# Antibody Fv variants against a muconolactone isomerase domain-containing protein

The target was a muconolactone isomerase domain-containing protein from Sphingobacteriales bacterium UPWRP_1.

Target sequence: MSLYMIDIQLPDDFTPDFIELIPYQRAHIDQLMNNGKVVSYSLAANRSKLWVIIDADNRREVYDILSGFPIFDYIKPIVSELAFHNHAEHGLLQFSLN

Starting Fv, with each chain numbered sequentially: VH: EVQLVESGGGLVQPGGSLRLSCAASGFTISEYSMSWVRQAPGKGLEWVATILHVDDFEYYLDSVKGRFTISRDSSKNTLYLQMNSLRAEDTAVYYCAPNAGGYFAYWGQGTLVTVSS VL: DIQMTQSPSSLSASVGDRVTITCKASQNINLNLAWYQQKPGKAPKTLIYLANKLQTGVPSRFSGSGSGTDFTLTISSLQPEDFATYFCLQTVQLPLTFGQGTKVEIK

Here is the predicted structure of the unmutated complex.
Amino acid sequence: MSLYMIDIQLPDDFTPDFIELIPYQRAHIDQLMNNGKVVSYSLAANRSKLWVIIDADNRREVYDILSGFPIFDYIKPIVSELAFHNHAEHGLLQFSLN
Amino acid sequence: EVQLVESGGGLVQPGGSLRLSCAASGFTISEYSMSWVRQAPGKGLEWVATILHVDDFEYYLDSVKGRFTISRDSSKNTLYLQMNSLRAEDTAVYYCAPNAGGYFAYWGQGTLVTVSS
Amino acid sequence: DIQMTQSPSSLSASVGDRVTITCKASQNINLNLAWYQQKPGKAPKTLIYLANKLQTGVPSRFSGSGSGTDFTLTISSLQPEDFATYFCLQTVQLPLTFGQGTKVEIK
């Protein structure tokens, strides 16, 4: 199991076809979060970039997940394997002391 | 204007090899995932292989995996399909197409591969 | 793998008829369905993309509808040039899969 950072440059111009896909992309990535395959995703305030952290067994699974994105043909993701990913969690001290 | 020109088809015996080419113009081939699709005479369309625009990762139809290799040369704006260990069931017209916007917007004219004794 | 099932496999119709072809996916494919027309000896031609969007240069008598698993191609008034085989394609998941095709014959 490894974590992968996906750096996605979004299109400069949001065409009507791309815009129609956004709700489907949102629903799809939210489902992947519910399944534990997407750990987190973040959108830049100016909507120029999307960052996604994927939990996958190998790089093939990362490409399987990315190629299923509704917006996949409009983006050119950069895939980087992570050594680690840390984030702040509420309740961490209670969990860690148990 | 987008154009795709397939070439390299022909008659080959079972077990033989062919290399198909798809010369693209009007767009940059490395910006899109590219696919090969085939059609046996009188039959439907069958996807064969895709090379992703992300890290050139390759996908293959199970029946061709290990025998066919998809590749591209960005400097020549050309897609390739190396076909080894050809079988009679590989006989088809082979088309190339970019995966653009969730569909194949443009198709080449196709090149015929005939595998026969 | 996602299976695409078209119906009917073939049909005969008269010029002016309304023709409906359906395509069913074995699992949700959102809007990632395209319709292609193919005439004998020719490469496929795009009619509809994203389930319901008409490709540039395609006559308005063609329309697509549906989302999820059930999709429909409609020809509102069949013309002689519409004699062809029609295919649907899903592009949400590799391997990409086509419907088996629907042959439209004009009487």
């Amino acid at each position: 199991m490894s974590l992968y950072m996906i750096d996605i440059q979004l299109p400069d111009d949001f065409t009507p076809d791309f815009i129609e896909l956004i709700p489907y992309q949102r629903a799809h990535i939210d489902q992947l979060m519910n399944n534990g395959k997407v750990v987190s995703y973040s959108l830049a305030a100016n909507r120029s970039k999307l960052w996604v952290i994927i939990d996958a067994d190998n790089r093939r699974e990362v490409y399987d997940i990315l190629s299923g994105f509704p917006i996949f043909d409009y983006i050119k993701p950069i895939v980087s394997e992570l050594a680690f990913h840390n984030h702040a969690e509420h309740g961490l001290l209670q969990f860690s002391l148990n | 204007e987008v154009q795709l020109v397939e070439s390299g088809g022909g008659l080959v015996q079972p077990g033989g090899s062919l290399r198909l080419s798809c010369a693209a113009s009007g767009f940059t081939i490395s910006e899109y995932s590219m696919s090969w699709v085939r059609q046996a005479p009188g039959k439907g369309l069958e996807w064969v292989a895709t090379i992703l625009h992300v890290d050139d990762f390759e996908y293959y139809l199970d029946s061709v995996k290990g025998r066919f290799t998809i590749s591209r040369d960005s400097s020549k704006n050309t897609l390739y399909l190396q076909m080894n260990s050809l079988r009679a069931e590989d006989t088809a017209v082979y088309y190339c197409a970019p995966n653009a916007g969730g569909y194949f917007a443009y198709w080449g004219q196709g090149t015929l591969v005939t595998v026969s004794s | 793998d996602i299976q695409m099932t078209q119906s009917p496999s073939s049909l005969s119709a008269s010029v002016g008829d309304r023709v409906t072809i359906t395509c069913k996916a074995s699992q949700n494919i959102n809007l990632n369905l395209a319709w292609y027309q193919q005439k004998p000896g020719k490469a496929p031609k795009t009619l509809i993309y994203l389930a319901n969007k008409l490709q540039t240069g395609v006559p308005s008598r063609f329309s697509g509808s549906g989302s999820g698993t059930d999709f429909t191609l409609t020809i509102s008034s069949l013309q002689p040039e519409d004699f062809a085989t029609y295919f649907c394609l899903q592009t949400v998941q590799l391997p990409l899969t086509f419907g088996q095709g629907t042959k439209v014959e004009i009487k």

All structures and binding outcomes below were computed predictions, and none was measured experimentally.

## Heavy H53R/D55E

Heavy H53R/D55E was predicted to bind more weakly than its parent, the starting design, which was kept. In CDR-H2, Arg53 retained the histidine's hydrogen bonds to the backbone of target Phe72 and Ile75, but packed against Asp73 instead of Phe72 and Lys76. Glu55 lost the aspartate's salt bridge to target Arg59 and hydrogen bond to Tyr63. The pose shifted, suggesting that the longer side chains fitted poorly together.

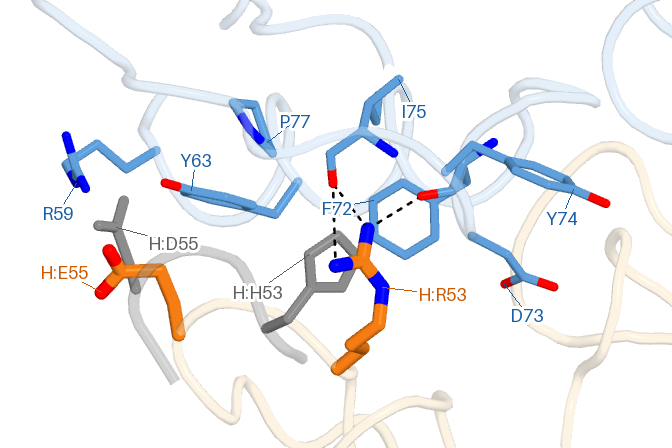
Heavy H53R/D55E near target Arg59, Tyr63, Phe72 and Ile75, with old side chains in gray, new ones in orange and target residues in blue. Only one of the repeated predictions is pictured each time, with dashes for its possible hydrogen bonds; the text goes by what most predictions agree on, which may be fewer bonds.

## Heavy S33I/F57E and light L31Q

Heavy S33I/F57E with light L31Q was predicted to bind far worse, and no reliable complex emerged. In the parent, heavy Ser33 grazed target Phe72, heavy Phe57 lay against Arg60 and Tyr63, and light Leu31 against Glu20 and Tyr24. Crowding at position 33 or lost nonpolar packing could have been responsible.

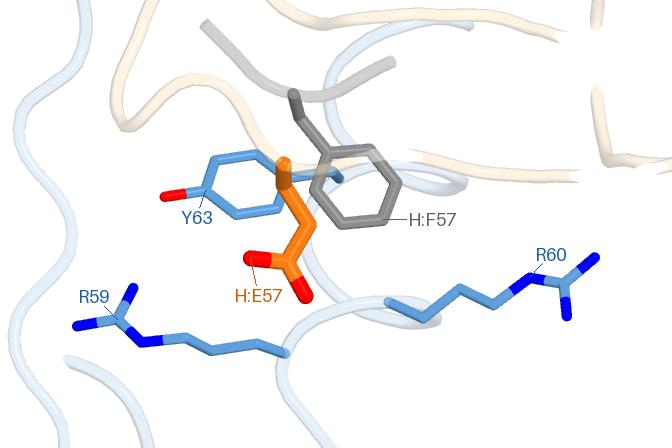
Heavy F57E with target Arg59, Arg60 and Tyr63.

## Heavy E31D/G101S and light N30Y

The predicted effect of heavy E31D/G101S with light N30Y was positive, and this variant became the parent. Heavy Asp31 formed a salt bridge with target Lys76, where glutamate had made no stable contact, while Ser101 preserved a backbone hydrogen bond to target Asp73. In CDR-L1, Asn30 had rested on target Tyr24; the larger tyrosine reached His28, Gln31 and Leu32 and hydrogen-bonded to Asn35. The pose also moved, so no single mutation could be credited.

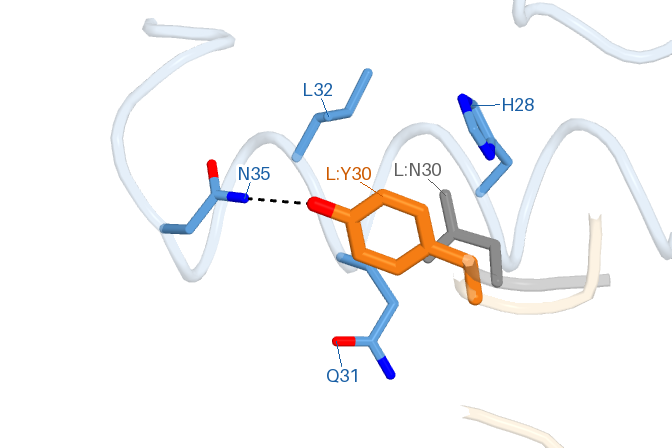
Light N30Y with target His28, Gln31, Leu32 and Asn35, the old binder superposed on the new pose.

## Heavy A100P/G102F

Heavy A100P/G102F was expected to be a weaker binder than the parent. Both original CDR-H3 residues lightly touched target Asp73. Pro100 made no lasting contact, and Phe102 packed against target Pro70. Replacing alanine and glycine with less flexible residues may have cost more than this packing returned.

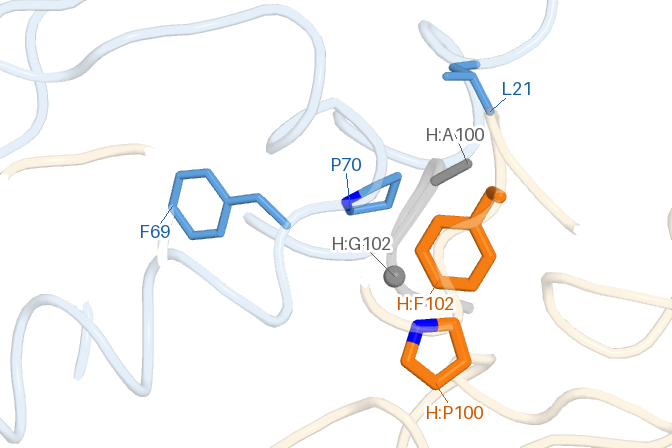
Heavy A100P/G102F with target Leu21, Phe69 and Pro70, the old binder superposed on the new pose.

## Heavy D55M and light V92M

For heavy D55M with light V92M, the predicted effect was negative. Heavy Met55 still lay against target Tyr63 but could not reproduce the aspartate's polar bonds to Arg59 and Tyr63. In CDR-L3, Met92 packed on target His28, which valine had only brushed. The new packing apparently did not compensate, although either mutation could have caused the decline.

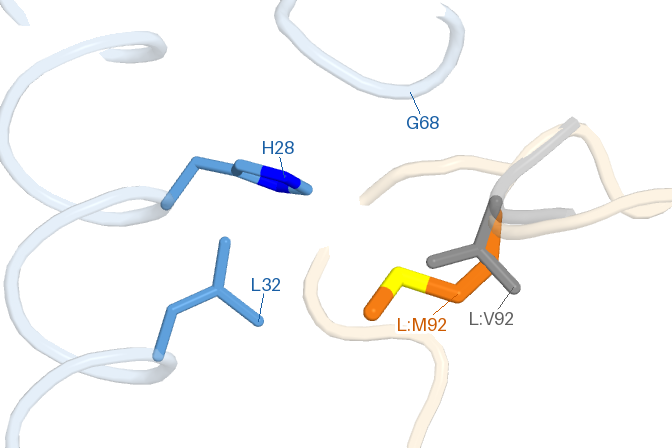
Light V92M with target His28, Leu32 and Gly68.

## Heavy S33W and light K53F

Heavy S33W with light K53F was predicted to bind far more weakly and gave no dependable pose. Light Lys53 in CDR-L2 had paired with target Glu20 and packed against Tyr24, and phenylalanine lacked the charge for that salt bridge. Heavy Trp33, like isoleucine earlier, may have been too bulky beside target Phe72.

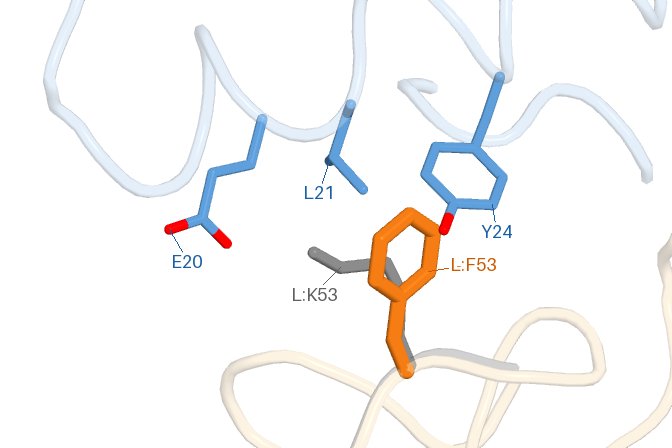
Light K53F with target Glu20, Leu21 and Tyr24, the variant superposed on the parent's pose.

## Heavy D55P/F57Y

Heavy D55P/F57Y left predicted binding about the same and was not adopted. Pro55 gave up the aspartate's contacts with target Arg59 and Tyr63, while Tyr57 added Arg59 to the phenylalanine's packing on Arg60 and Tyr63. The salt bridge was therefore apparently dispensable, at least in this combination.

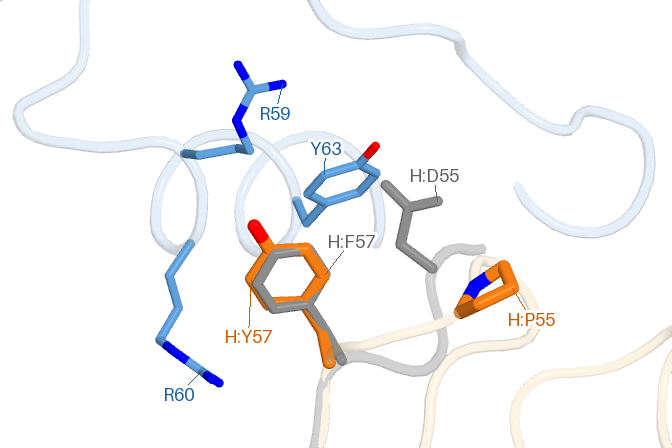
Heavy D55P/F57Y with target Arg59, Arg60 and Tyr63.

## Heavy H53L and light N52M

Heavy H53L with light N52M was expected to be a much weaker binder, and its placement on the target was uncertain. Heavy His53 had hydrogen-bonded to the backbone of target Phe72 and Ile75, and light Asn52 to target Tyr24. Neither nonpolar replacement could supply equivalent bonds, which plausibly contributed.

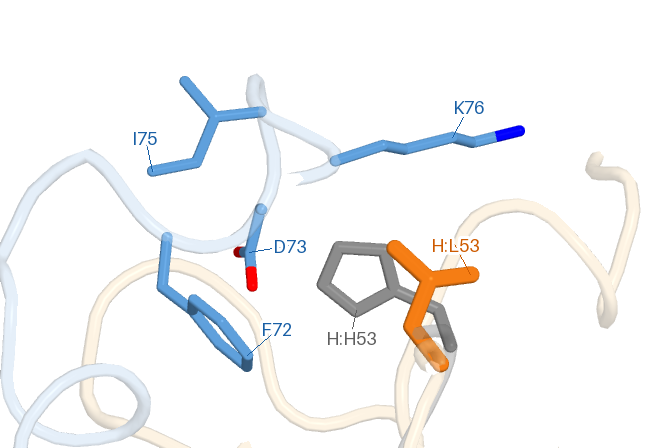
Heavy H53L with target Phe72, Asp73, Ile75 and Lys76, the variant superposed on the parent's pose.

## Light N52S/L94W

Light N52S/L94W was predicted to bind worse. The shorter Ser52 lost contact with target Tyr24. Trp94 exchanged the leucine's packing and backbone hydrogen bond at target Asp64 for packing and a hydrogen bond at Ser67. The pose shifted and heavy His53 lost its bond to the target Phe72 backbone, so the cost may have spread across both chains.

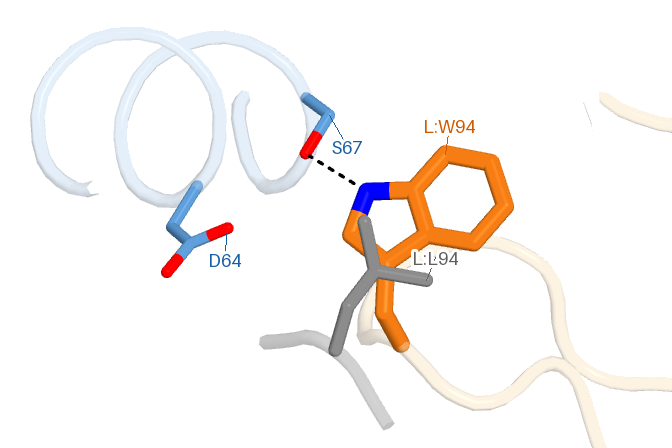
Light L94W with target Asp64 and Ser67.

## Heavy F57Y/E58T and light L31N

The predicted effect of heavy F57Y/E58T with light L31N was neutral, and the parent remained. Heavy Tyr57 preserved packing on target Arg60 and Tyr63. Heavy Thr58 kept the hydrogen bond to target Arg60, presumably because it came from the binder's backbone. Light Asn31 touched target Tyr24 less than leucine had, with no evident penalty.

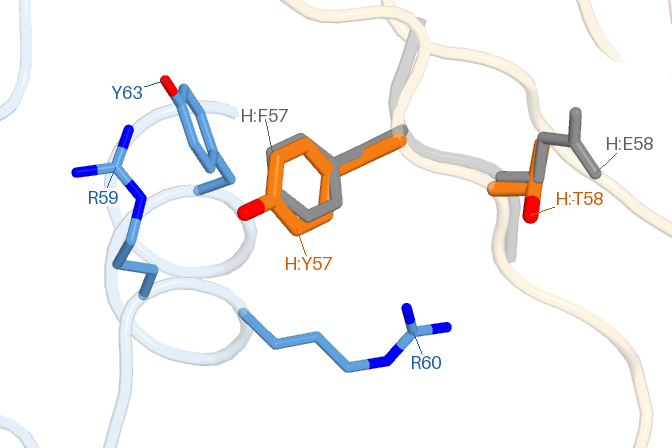
Heavy F57Y/E58T with target Arg59, Arg60 and Tyr63.

## Heavy D31E and light Y30M/V92T

Heavy D31E with light Y30M/V92T was predicted to bind about as well as the parent, which stayed in place. Heavy Glu31 lost the salt bridge to target Lys76. Light Met30 maintained packing on target His28, Gln31 and Leu32 without the bond to Asn35, and light Thr92, like valine, made only glancing contacts. Bulk at light position 30 thus seemed more important than either polar interaction.

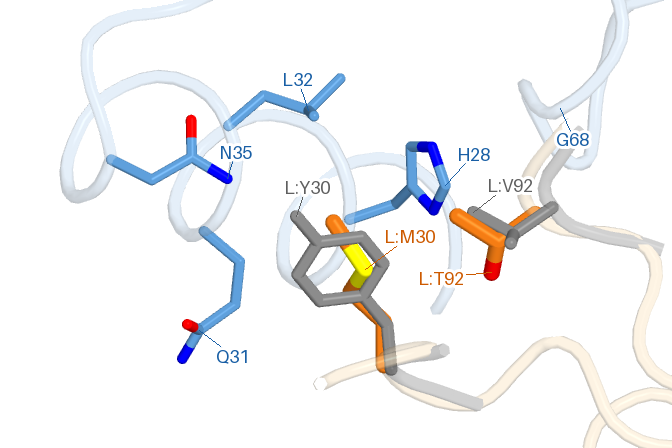
Light Y30M/V92T with target His28, Gln31, Leu32, Asn35 and Gly68.

## Heavy N99Q and light N32I

Heavy N99Q with light N32I was predicted to bind more tightly and became the parent. Heavy Gln99, one methylene longer, hydrogen-bonded to and packed against target Asp73, which asparagine had scarcely reached. Light Ile32 traded a hydrogen bond to the target Gly68 backbone for packing on Leu21 and Pro70, a suitable match for these nonpolar residues. Heavy Ser101 also gained a bond to target Tyr74. The two mutations were not tested separately.

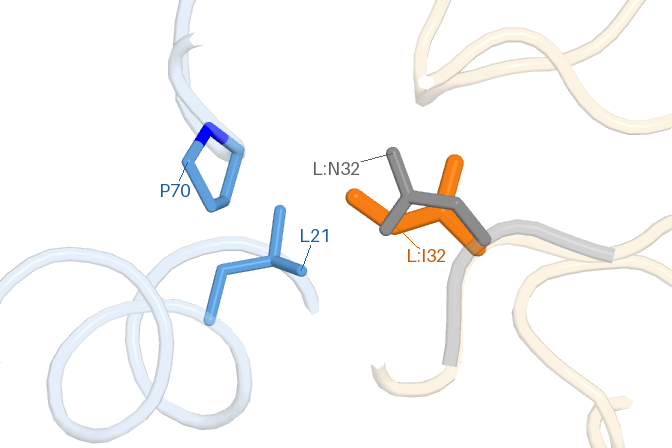
Light N32I with target Leu21 and Pro70, the old binder superposed on the new pose.

## Heavy F57Y and light L31N

On the new parent, heavy F57Y with light L31N produced no appreciable change in predicted binding and was set aside. Heavy Tyr57 again matched the phenylalanine's contacts. Light Asn31 kept target Tyr24 but lost Glu20 and Leu21, suggesting that the leucine's wider packing contributed little.

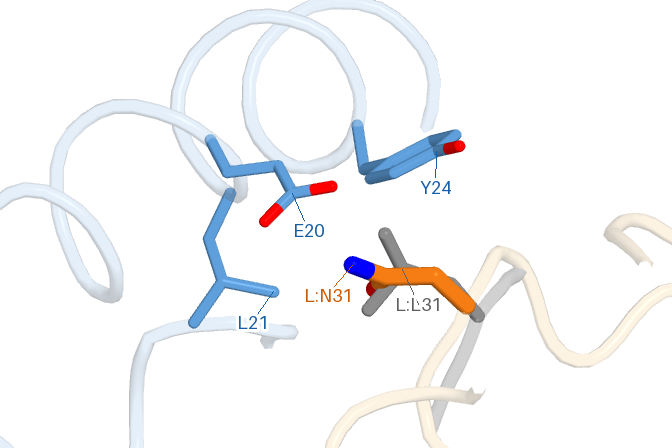
Light L31N with target Glu20, Leu21 and Tyr24.

## Heavy F57V/G102R

Heavy F57V/G102R was expected to be a stronger binder, and both mutations were carried forward. Val57 still packed against target Arg60 and Tyr63, so an aromatic ring appeared unnecessary. Arg102 retained the glycine's backbone hydrogen bond to target Asp73, added packing and a salt bridge there, and bonded to the Ser67 backbone. Charge complementarity was a plausible source of the gain, though G102R was never isolated.

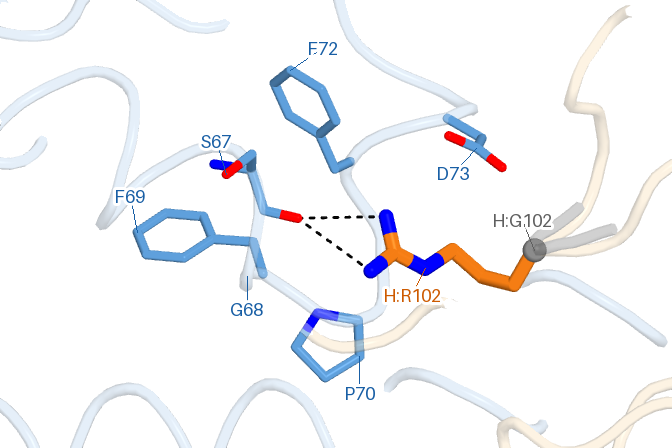
Heavy G102R with target Ser67, Phe72 and Asp73.

## Heavy S101G and light I32L

Predicted binding was essentially unchanged by heavy S101G with light I32L, so the parent was retained. Heavy Gly101 replaced the serine's hydrogen bond to target Tyr74 with a backbone bond to Asp73, possibly an even exchange. Light Leu32 kept target Pro70 but lost Leu21.

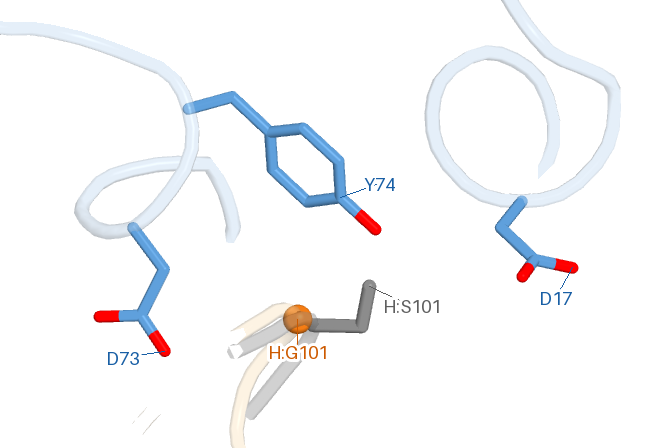
Heavy S101G with target Asp17, Asp73 and Tyr74.

## Heavy L52Y and light L94I

The predicted effect of heavy L52Y with light L94I was negative. Heavy Tyr52 kept the leucine's packing on target Phe72 and added packing and a hydrogen bond at Ser67. Light Ile94 lost a faint contact with target Ser67, and heavy Val57 lost its packing on Arg60. These changes did not clearly explain the decline.

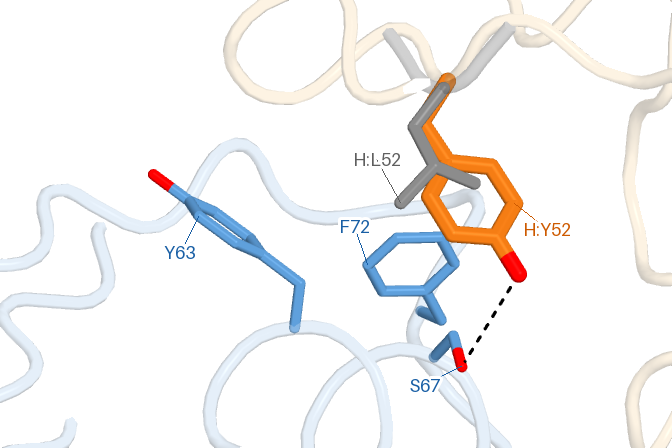
Heavy L52Y with target Tyr63, Ser67 and Phe72.

## Final design

The best design combined heavy E31D/F57V/N99Q/G101S/G102R with light N30Y/N32I. It was predicted to bind far better than the starting Fv, with a confidently modelled interface.

Final sequence: VH: EVQLVESGGGLVQPGGSLRLSCAASGFTISDYSMSWVRQAPGKGLEWVATILHVDDVEYYLDSVKGRFTISRDSSKNTLYLQMNSLRAEDTAVYYCAPQASRYFAYWGQGTLVTVSS VL: DIQMTQSPSSLSASVGDRVTITCKASQNIYLILAWYQQKPGKAPKTLIYLANKLQTGVPSRFSGSGSGTDFTLTISSLQPEDFATYFCLQTVQLPLTFGQGTKVEIK

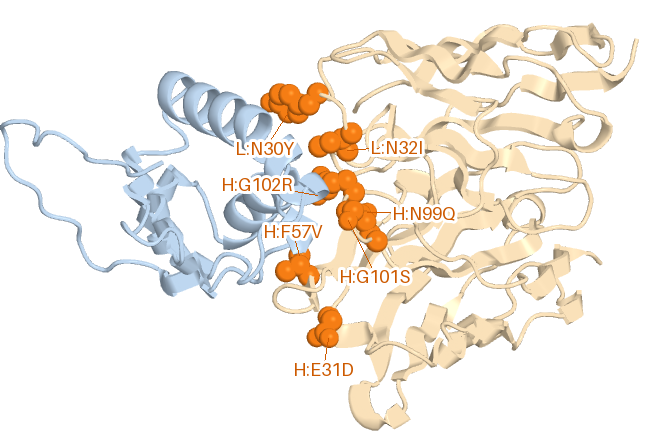
The final complex, with the target in pale blue, the binder in pale orange and side chains differing from the start as orange spheres.

## What the predictions favored

On the heavy chain, the predictions favored Gln99 and positively charged Arg102 around target Asp73. They also favored His53 bonding to the backbone of target Phe72 and Ile75, with nonpolar Leu52, Val54 and Val57 covering Phe72, Tyr63 and Arg60, and Tyr59 bonding to Asp64.

On the light chain, they favored a large side chain at position 30 against target His28 and an aliphatic one at 32 against Pro70. Lys53 complemented target Asp17 and Glu20, with Tyr49 and Leu50 also contacting Asp17. Light position 31 tolerated asparagine, and heavy 101 accepted glycine or serine.

The predictions disfavored variants that enlarged heavy Ser33, replaced heavy His53 or Leu52, or altered light Asn52, Lys53 or Leu94. Each of these mutations came with others, so the individual cautions remained inferences.